# Recognition of glutamyl-tRNA amidotransferase by a minibinder

The target is bacterial glutamyl-tRNA amidotransferase.

Target sequence: MSQLADEIKKRMFAAMKAGNTAEKEILRVATGEITMTAARESRELSDEDVQGILRKMLKSVRETLPQADAESRATLELEESVLLSLLPKALSVDELVAALTSVADAIRSAPGEGPAMGAAMKALKSQGITAEAKTVTQAIQKIRS

Starting binder sequence: DSDDDDDEDEEEVREWLREELEYISRAFLRQAGKADNPDELRAAIKAFVEQLEDLIEAVKYLRQ

Co-folded model of the target and the binder:
């Protein structure tokens, strides 16, 4: 069993006992998605798999926020906060620029942003760094400027 | 804080149980309704069973 999946379940039960309804609800949705994915694929999910599920949920929350009314916005912001707390901290643009120092020449000399992105993503993957494409694009643009 | 504290704890667990059963039942019906083949239906049923088993354990944990 994924250690992250177990943590999510335990945190859901704690939120229920504490009366934190919004936190309980988003963790319940996450637990359900994890369980369904594992059943569909007939396998246990890794922490990486669970992180992918959380990132999909985070994306959905963020896409909904611009359309939310005041009441829904507060709930969605709490959901965003909970999901972020379960994920590794994202590196800033400047931190990504620093992480990409070893391949900066390849990024600058790339014939376009696409090949530059490929070089950057390969380097970040080899360093075990996960980053959003938007943030990586900003780092590449800063390196190439 | 009264002699009814034990009754309030049991009521809280019962209310949580009702909410969780409603949620996982709705999720199951949604997944079963979307199933295009027997393997998808089997996965939905398996997930439903696993969620019910988790619920049983949660009731034991919350009553301690």
């Amino acid at each position: 069993m994924s250690q992250l999946a177990d943590e999510i379940k335990k945190r859901m039960f704690a939120a229920m006992k504490a009366g934190n309804t919004a936190e309980k609800e988003i963790l319940r949705v996450a637990t359900g998605e994890i369980t369904m994915t594992a059943a569909r694929e007939s396998r246990e999910l890794s922490d990486e798999d669970v992180q992918g599920i959380l990132r999909k949920m985070l994306k959905s929350v963020r896409e909904t926020l611009p359309q939310a009314d005041a009441e829904s916005r507060a709930t969605l912001e709490l959901e965003e906060s909970v999901l972020l707390s379960l994920l590794p901290k994202a590196l800033s643009v400047d931190e990504l620029v620093a992480a990409l120092t070893s391949v900066a020449d390849a990024i600058r000399s790339a014939p376009g942003e696409g090949p530059a992105m490929g070089a950057a993503m390969k380097a970040l993957k080899s360093q075990g760094i996960t980053a959003e494409a938007k943030t990586v694009t900003q780092a590449i643009q800063k390196i190439r400027s | 804080d009264s002699d009814d504290d034990d009754d309030e704890d049991e009521e809280e667990v019962r209310e949580w149980l009702r909410e969780e059963l409603e949620y996982i039942s709705r999720a199951f019906l949604r997944q079963a309704g979307k199933a295009d083949n027997p393997d998808e239906l089997r996965a939905a049923i398996k997930a439903f069973v696993e969620q019910l088993e988790d619920l049983i354990e949660a009731v034991k944990y919350l009553r301690q």

All structures and binding effects described here are computed estimates, which only experiment could confirm.

## 1. Alanine 58 to methionine

The starting binder is the first template, the design to beat. It has no reliable pose, so its second-helix Ala58 has no assignable contacts. The methionine variant is predicted to behave as an equivalent binder. Met58 meets target Phe13, but this brings no evident gain, and the template stands.

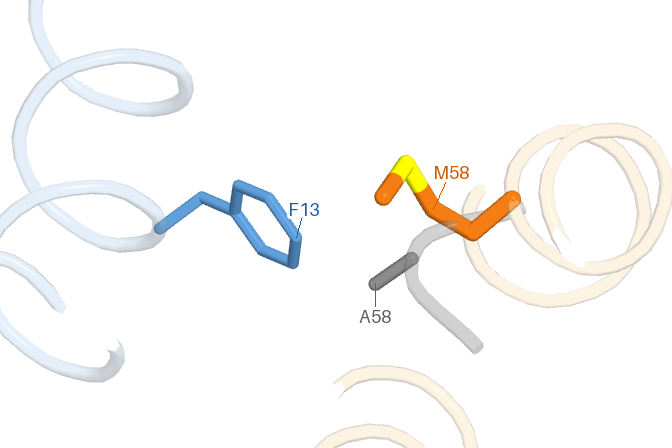
Alanine 58 to methionine beside target Phe13, with the old side chain gray, the new one orange and the target blue. Dashes in these pictures mark polar contacts in a single prediction; the text follows the consensus of the predictions, so the two can differ.

## 2. Glutamate 12 to alanine and tryptophan 16 to valine

Both binder residues lie in the first helix, still without assignable contacts. Computationally, the binder carrying both mutations binds far more favorably, and it becomes the template. Val16 rests against target Met16, while Ala12 makes no lasting contact. Shedding a bulky ring or a charge may help the helix settle, but neither mutation can be credited alone.

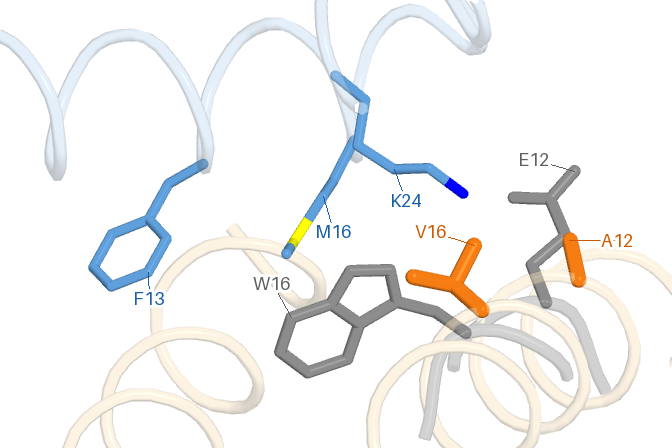
Glutamate 12 to alanine and tryptophan 16 to valine, with target Phe13, Met16 and Lys24.

## 3. Leucine 62 to isoleucine

Near the end of the binder's second helix, Leu62 touches target Met16 and Lys17. The predicted effect of isoleucine on binding is neutral. It keeps the same partners, suggesting that either branching pattern fits. Leucine stays.

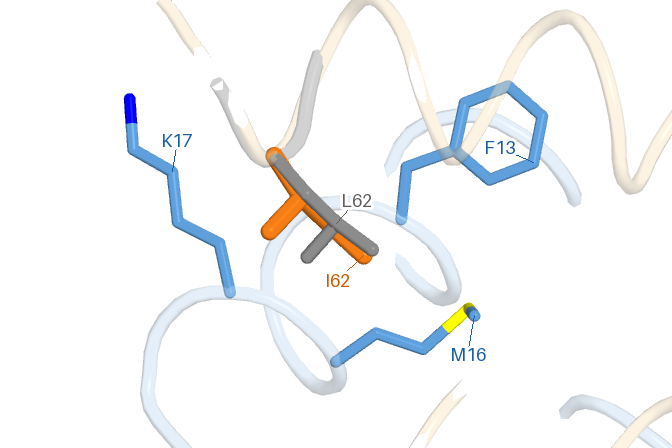
Leucine 62 to isoleucine, with target Phe13, Met16 and Lys17.

## 4. Glutamate 20 to tyrosine and leucine 62 to valine

Binder Glu20, in the first helix, touches target Met16 and forms salt bridges with Lys24 and Arg28; binder Leu62 touches target Met16 and Lys17. This variant is predicted to behave much like the template, which is retained.

Tyr20 trades the salt bridges for nonpolar contact with target Met12, Phe13 and Met16, and Val62 disengages. Binder Val16 and Glu19 gain contacts with target Lys17 and Met16 respectively, while binder Glu57 and Gln64 lose theirs. Gains and losses may cancel.

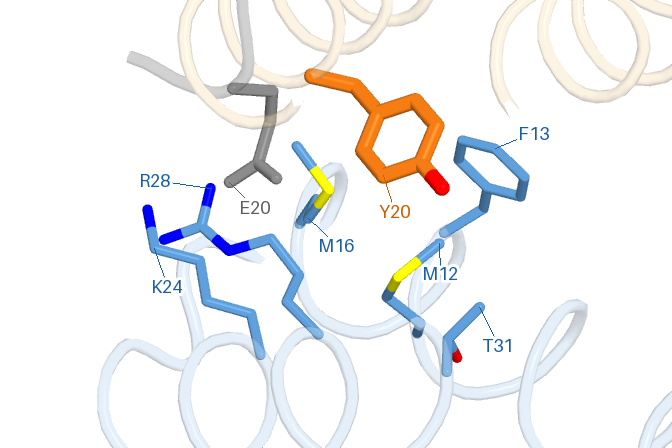
Glutamate 20 to tyrosine, with target Met12, Phe13, Met16, Lys24, Arg28 and Thr31.

## 5. Tyrosine 61 to isoleucine

Tyr61, in the binder's second helix, lies against target Phe13 and Ala14. Computationally, the isoleucine variant binds less favorably and is dropped. Ile61 keeps target Phe13 and makes a backbone hydrogen bond to Lys17, but misses Ala14. Binder Val16 also leaves target Met16, and binder Glu57 loses its salt bridge to target Lys9. A compact side chain probably covers this surface less well than a broad ring.

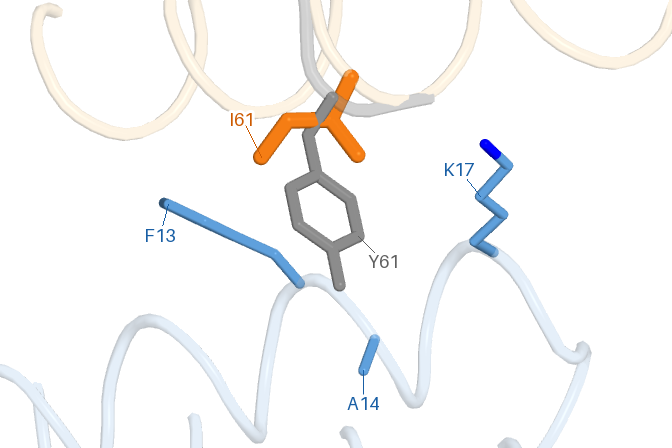
Tyrosine 61 to isoleucine, with target Phe13, Ala14 and Lys17.

## 6. Alanine 43 to leucine

Ala43, early in the binder's second helix, sits against target Ala39 and Arg40. The computed verdict on leucine is strongly unfavorable, and alanine stays. The variant has no reliable pose. Leucine may crowd a place where a methyl group lets the helices approach closely.

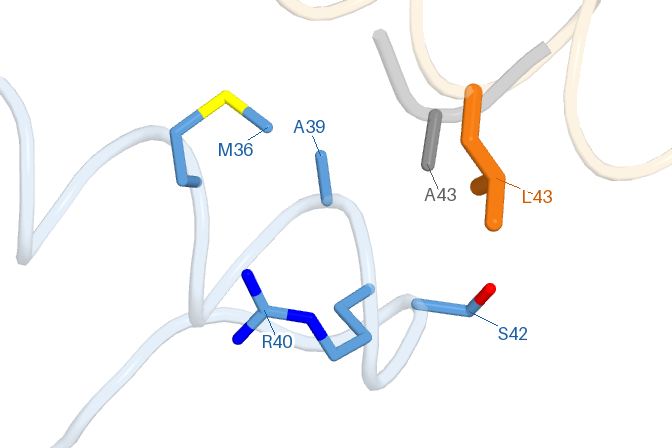
Alanine 43 to leucine, with target Met36, Ala39, Arg40 and Ser42.

## 7. Glutamate 57 to aspartate

Glu57, in the binder's second helix, forms a salt bridge with target Lys9 and touches Phe13. The aspartate variant is predicted to be a compromised binder and is set aside. Asp57 holds neither partner. Its charge is the same but it is one methylene shorter, so reach seems to matter.

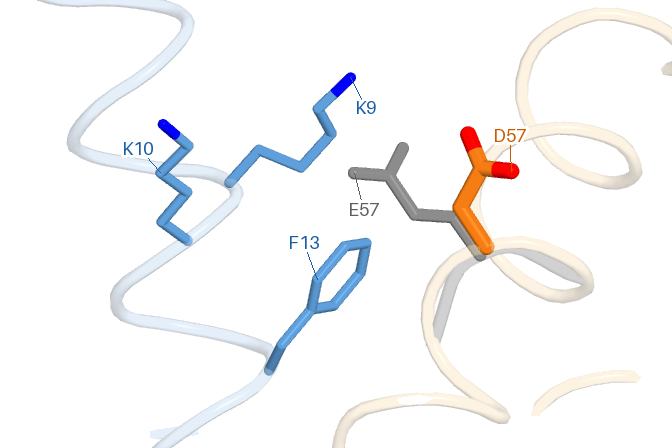
Glutamate 57 to aspartate, with target Lys9, Lys10 and Phe13.

## 8. Alanine 58 to leucine

In the current template, binder Ala58 touches target Phe13. Computationally, the leucine variant binds more favorably, and it becomes the template. Leu58 reaches both Phe13 and Met16 of the target, probably burying more nonpolar surface. The gain comes although binder Val16 and Leu62 lose target Met16, and binder Glu20 loses its bridge to target Lys24. Methionine reached only Phe13 in design 1, but its different background prevents a direct comparison.

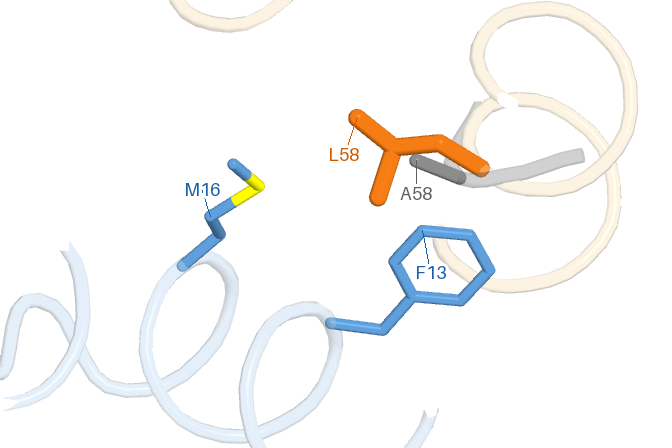
Alanine 58 to leucine, with target Phe13 and Met16.

## 9. Glutamate 20 to serine

Binder Glu20 now touches target Met16 and pairs with Arg28. The predicted effect of serine is strongly unfavorable, so the template stands. No dependable pose emerges. Serine is probably too short to serve either partner, whereas the larger tyrosine of design 4 still reached target Met16.

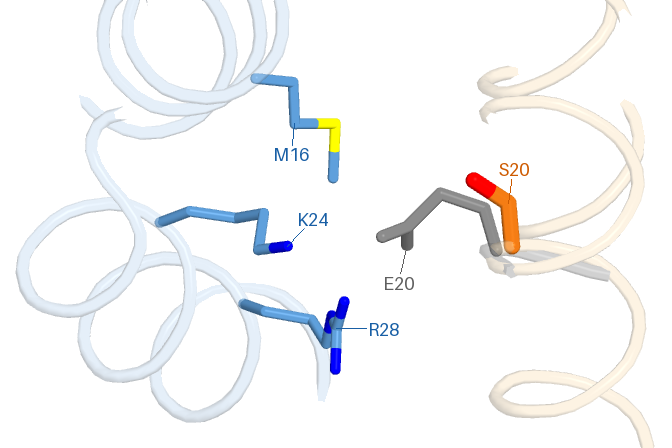
Glutamate 20 to serine, laid onto the template's pose, with target Met16, Lys24 and Arg28.

## 10. Alanine 47 to leucine and glutamate 50 to alanine

In the binder's second helix, Ala47 contacts target Thr35 and Met36, and Glu50 contacts target Thr35. The double variant is predicted to be a severely compromised binder and is discarded.

Leu47 keeps only target Met36, and Ala50 just grazes Thr35. Binder Glu19 and Glu40 lose salt bridges to target Arg28 and Arg40 respectively, and binder Ala43 leaves target Ala39. Such scattered losses suggest a shifted fit, which either mutation could cause.

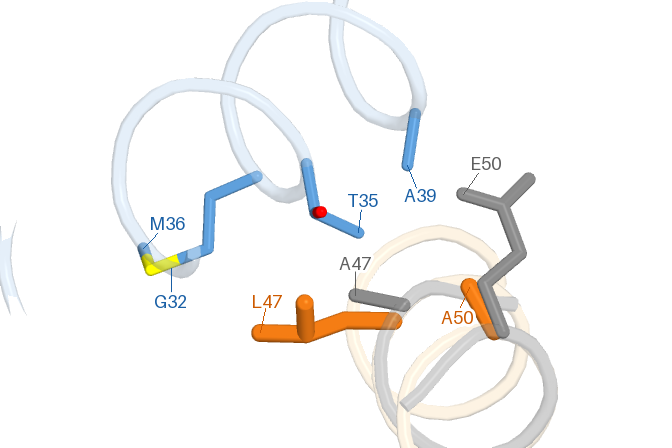
Alanine 47 to leucine and glutamate 50 to alanine, with target Gly32, Thr35, Met36 and Ala39.

## 11. Tyrosine 61 to histidine

Binder Tyr61 now spans target Phe13, Ala14 and Lys17. Computationally, the histidine variant binds far less favorably, and tyrosine stays. His61 retains only target Phe13. Binder Val16 regains target Met16, but the bridges from binder Glu19 and Glu40 to target Arg28 and Arg40 disappear. A smaller, more polar ring is apparently a poor substitute.

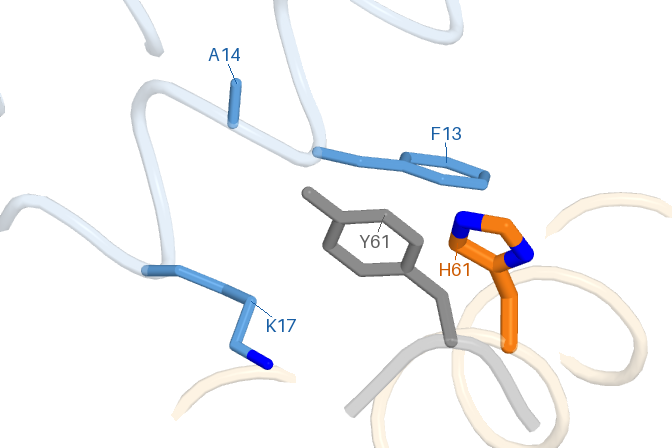
Tyrosine 61 to histidine, with target Phe13, Ala14 and Lys17.

## 12. Glutamate 40 to leucine and leucine 62 to threonine

At opposite ends of the binder's second helix, Glu40 pairs with target Arg40 and Leu62 touches target Lys17. The computed effect of this pair is strongly unfavorable, and neither is kept. The pose becomes uncertain. Since position 62 tolerated isoleucine and, in combination, valine, the lost charge pair is a plausible cause, but threonine's polarity could also be responsible.

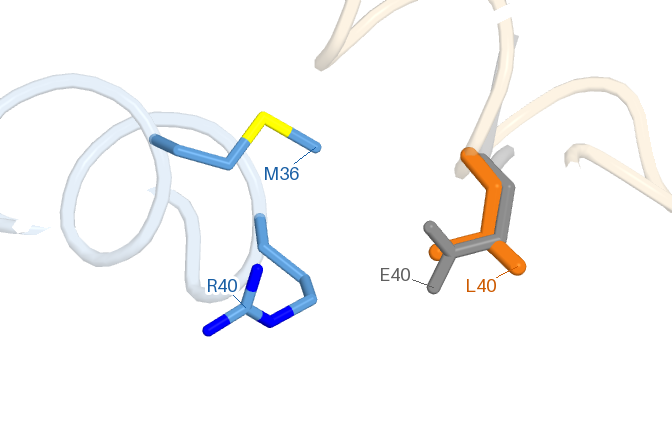
Glutamate 40 to leucine, with target Met36 and Arg40.

## 13. Alanine 43 to tyrosine

Binder Ala43 still sits against target Ala39 and Arg40. The tyrosine variant is predicted to be a weaker binder and is dropped. Tyr43 keeps both partners, so the contacts do not explain the decline. Together with design 6, it suggests a preference for a small residue, though the penalty does not simply track size.

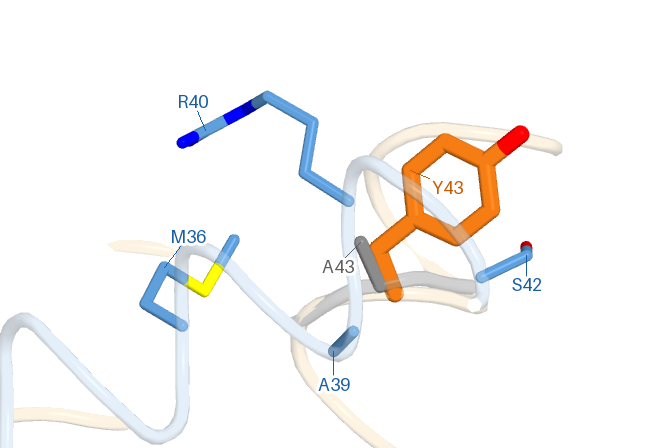
Alanine 43 to tyrosine, with target Met36, Ala39, Arg40 and Ser42.

## 14. Glutamate 57 to serine and tyrosine 61 to glutamine

Binder Glu57 touches target Phe13, and binder Tyr61 covers target Phe13, Ala14 and Lys17. Computationally, the double variant binds much less favorably, leaving the template in place. Neither new residue holds a lasting contact, and binder Leu58 loses target Met16. Stripping the cover from target Phe13 is a likely cause, though the mutations' shares are unknown.

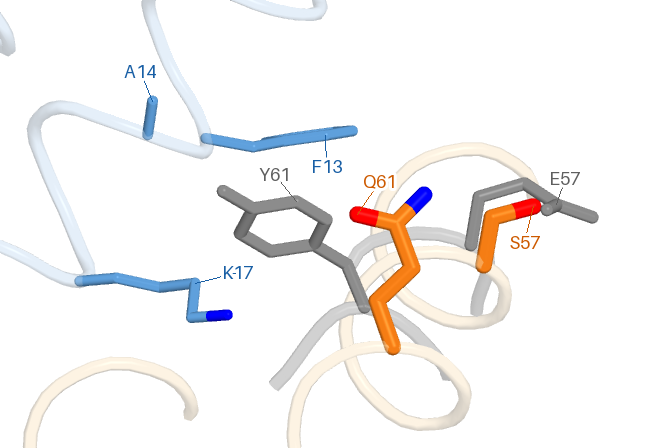
Glutamate 57 to serine and tyrosine 61 to glutamine, with target Phe13, Ala14 and Lys17.

## 15. Glutamine 31 to isoleucine

Gln31, in the binder's first helix, touches target Met36. The prediction for isoleucine is neutral, and glutamine stays. Ile31 meets the same methionine, so added hydrophobicity seems to offer little here.

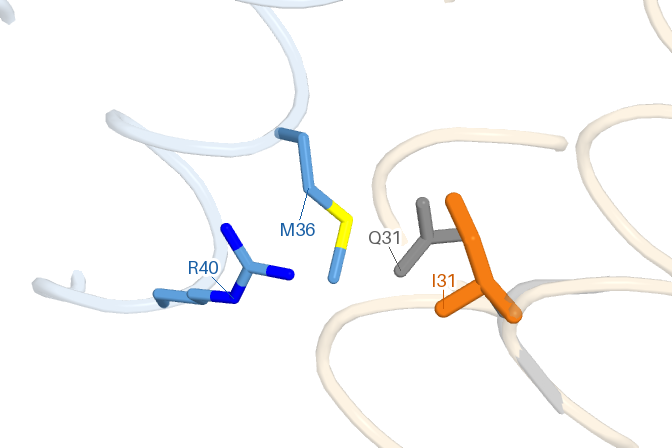
Glutamine 31 to isoleucine, with target Met36 and Arg40.

## 16. Glutamate 19 to lysine and glutamate 20 to aspartate

In the first helix, binder Glu19 forms salt bridges with target Lys24 and Arg28, while binder Glu20 contacts target Met16 and Arg28. This variant is predicted to be a much poorer binder and is discarded. It has no reliable pose. Lys19 would bring positive charge to a positive patch, and Asp20 would shorten the reach toward target Met16; either could explain the result.

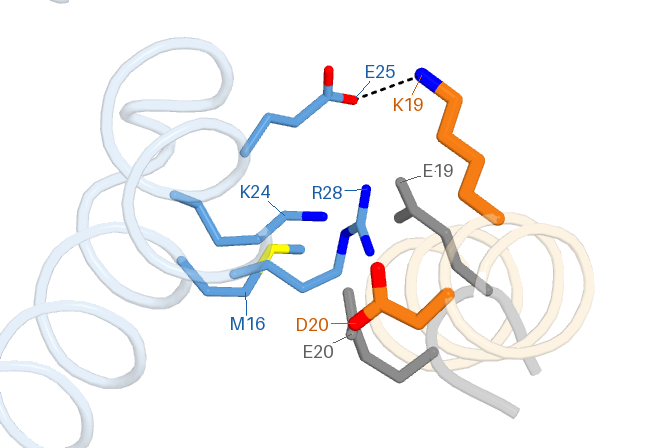
Glutamate 19 to lysine and glutamate 20 to aspartate, with target Met16, Lys24, Glu25 and Arg28.

## 17. Tyrosine 61 to leucine

Binder Tyr61 again starts against target Phe13, Ala14 and Lys17. Computationally, the leucine variant binds far less favorably and is not kept. Leu61 touches only target Phe13, which binder Glu57 now loses. As with isoleucine, hydrophobicity alone seems unable to replace the breadth of tyrosine.

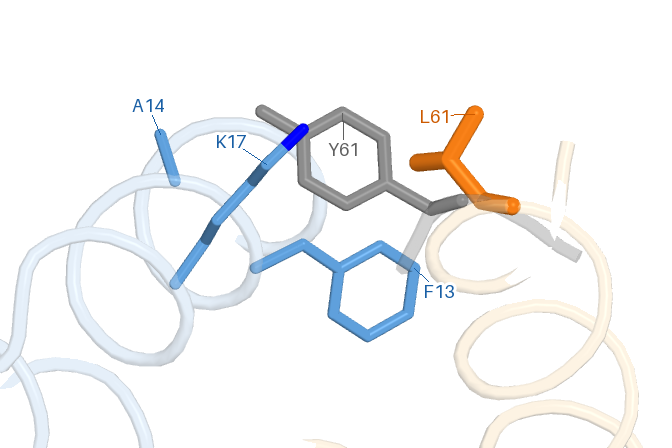
Tyrosine 61 to leucine, with target Phe13, Ala14 and Lys17.

## 18. Glutamate 20 to histidine

Binder Glu20 touches target Met16 and forms a salt bridge with Arg28. The computed effect of histidine is favorable, and this design becomes the template. His20 lies against target Met12, Met16 and Arg28, and hydrogen-bonds to the arginine. Binder Gln64 gains a backbone hydrogen bond to target Lys17, while binder Glu19 comes near the like-charged target Glu25.

The imidazole probably suits this boundary between nonpolar and charged surface. It offers both packing and a polar bond, whereas tyrosine showed only packing and the short residues gave no reliable pose.

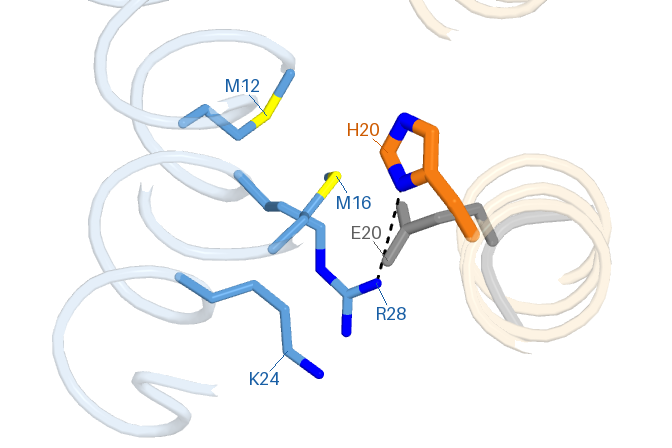
Glutamate 20 to histidine, with target Met12, Met16, Lys24 and Arg28.

## 19. Arginine 42 to glycine

Arg42, in the binder's second helix, has no lasting target contact. The glycine variant is predicted to be equivalent to the template, which is retained. Gly42 is also out of contact, consistent with a position outside the interface. Binder Gln64 loses its hydrogen bond and binder Glu19 its close approach to target Glu25, with no clear net effect.

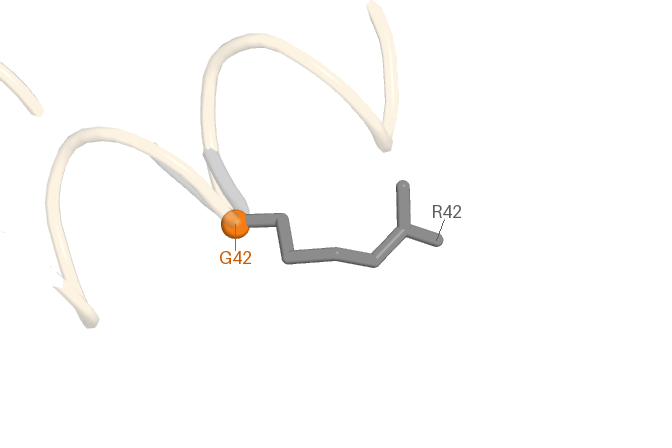
Arginine 42 to glycine, with no target residue close enough to be drawn.

## What the target asks of a binder

Design 18 is the best overall, with a confidently modelled interface and far better predicted binding than the start. It carries glutamate 12 to alanine, tryptophan 16 to valine, glutamate 20 to histidine and alanine 58 to leucine.

Final binder sequence: DSDDDDDEDEEAVREVLREHLEYISRAFLRQAGKADNPDELRAAIKAFVEQLEDLIELVKYLRQ

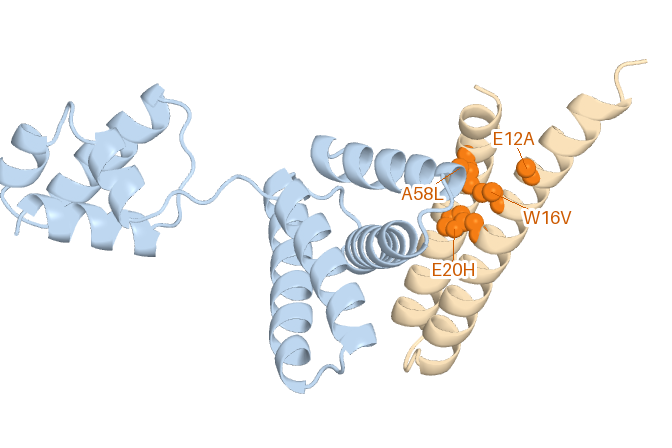
The final complex, with the target pale blue, the binder pale orange and side chains that differ from the start as orange spheres.

The predictions favor broad nonpolar cover around target Phe13 and Met16. Binder Leu58 spans both, and Tyr61 extends from target Phe13 to Ala14 and Lys17; every replacement of this tyrosine fares worse. At binder position 20, they favor a ring that can both meet the target's methionines and hydrogen-bond to its Arg28.

Acidic binder residues complement the surrounding charges: Glu19 pairs with target Lys24 and Arg28, Glu40 with target Arg40, and Asp54 and Glu57 with target Lys9. Position 57 appears to need glutamate's length. Along the target helix from Thr35 to Arg40, alanine is favored at binder position 43, and perhaps at 47. Binder positions 31, 42 and 62 tolerate some change.

The models argue against bulk at binder position 43, short side chains at 20 and 57, and loss of the tyrosine at 61. Less certainly, because these mutations come in pairs, they discourage a positive charge at 19, removal of the acid at 40, and restoring Glu12 and Trp16.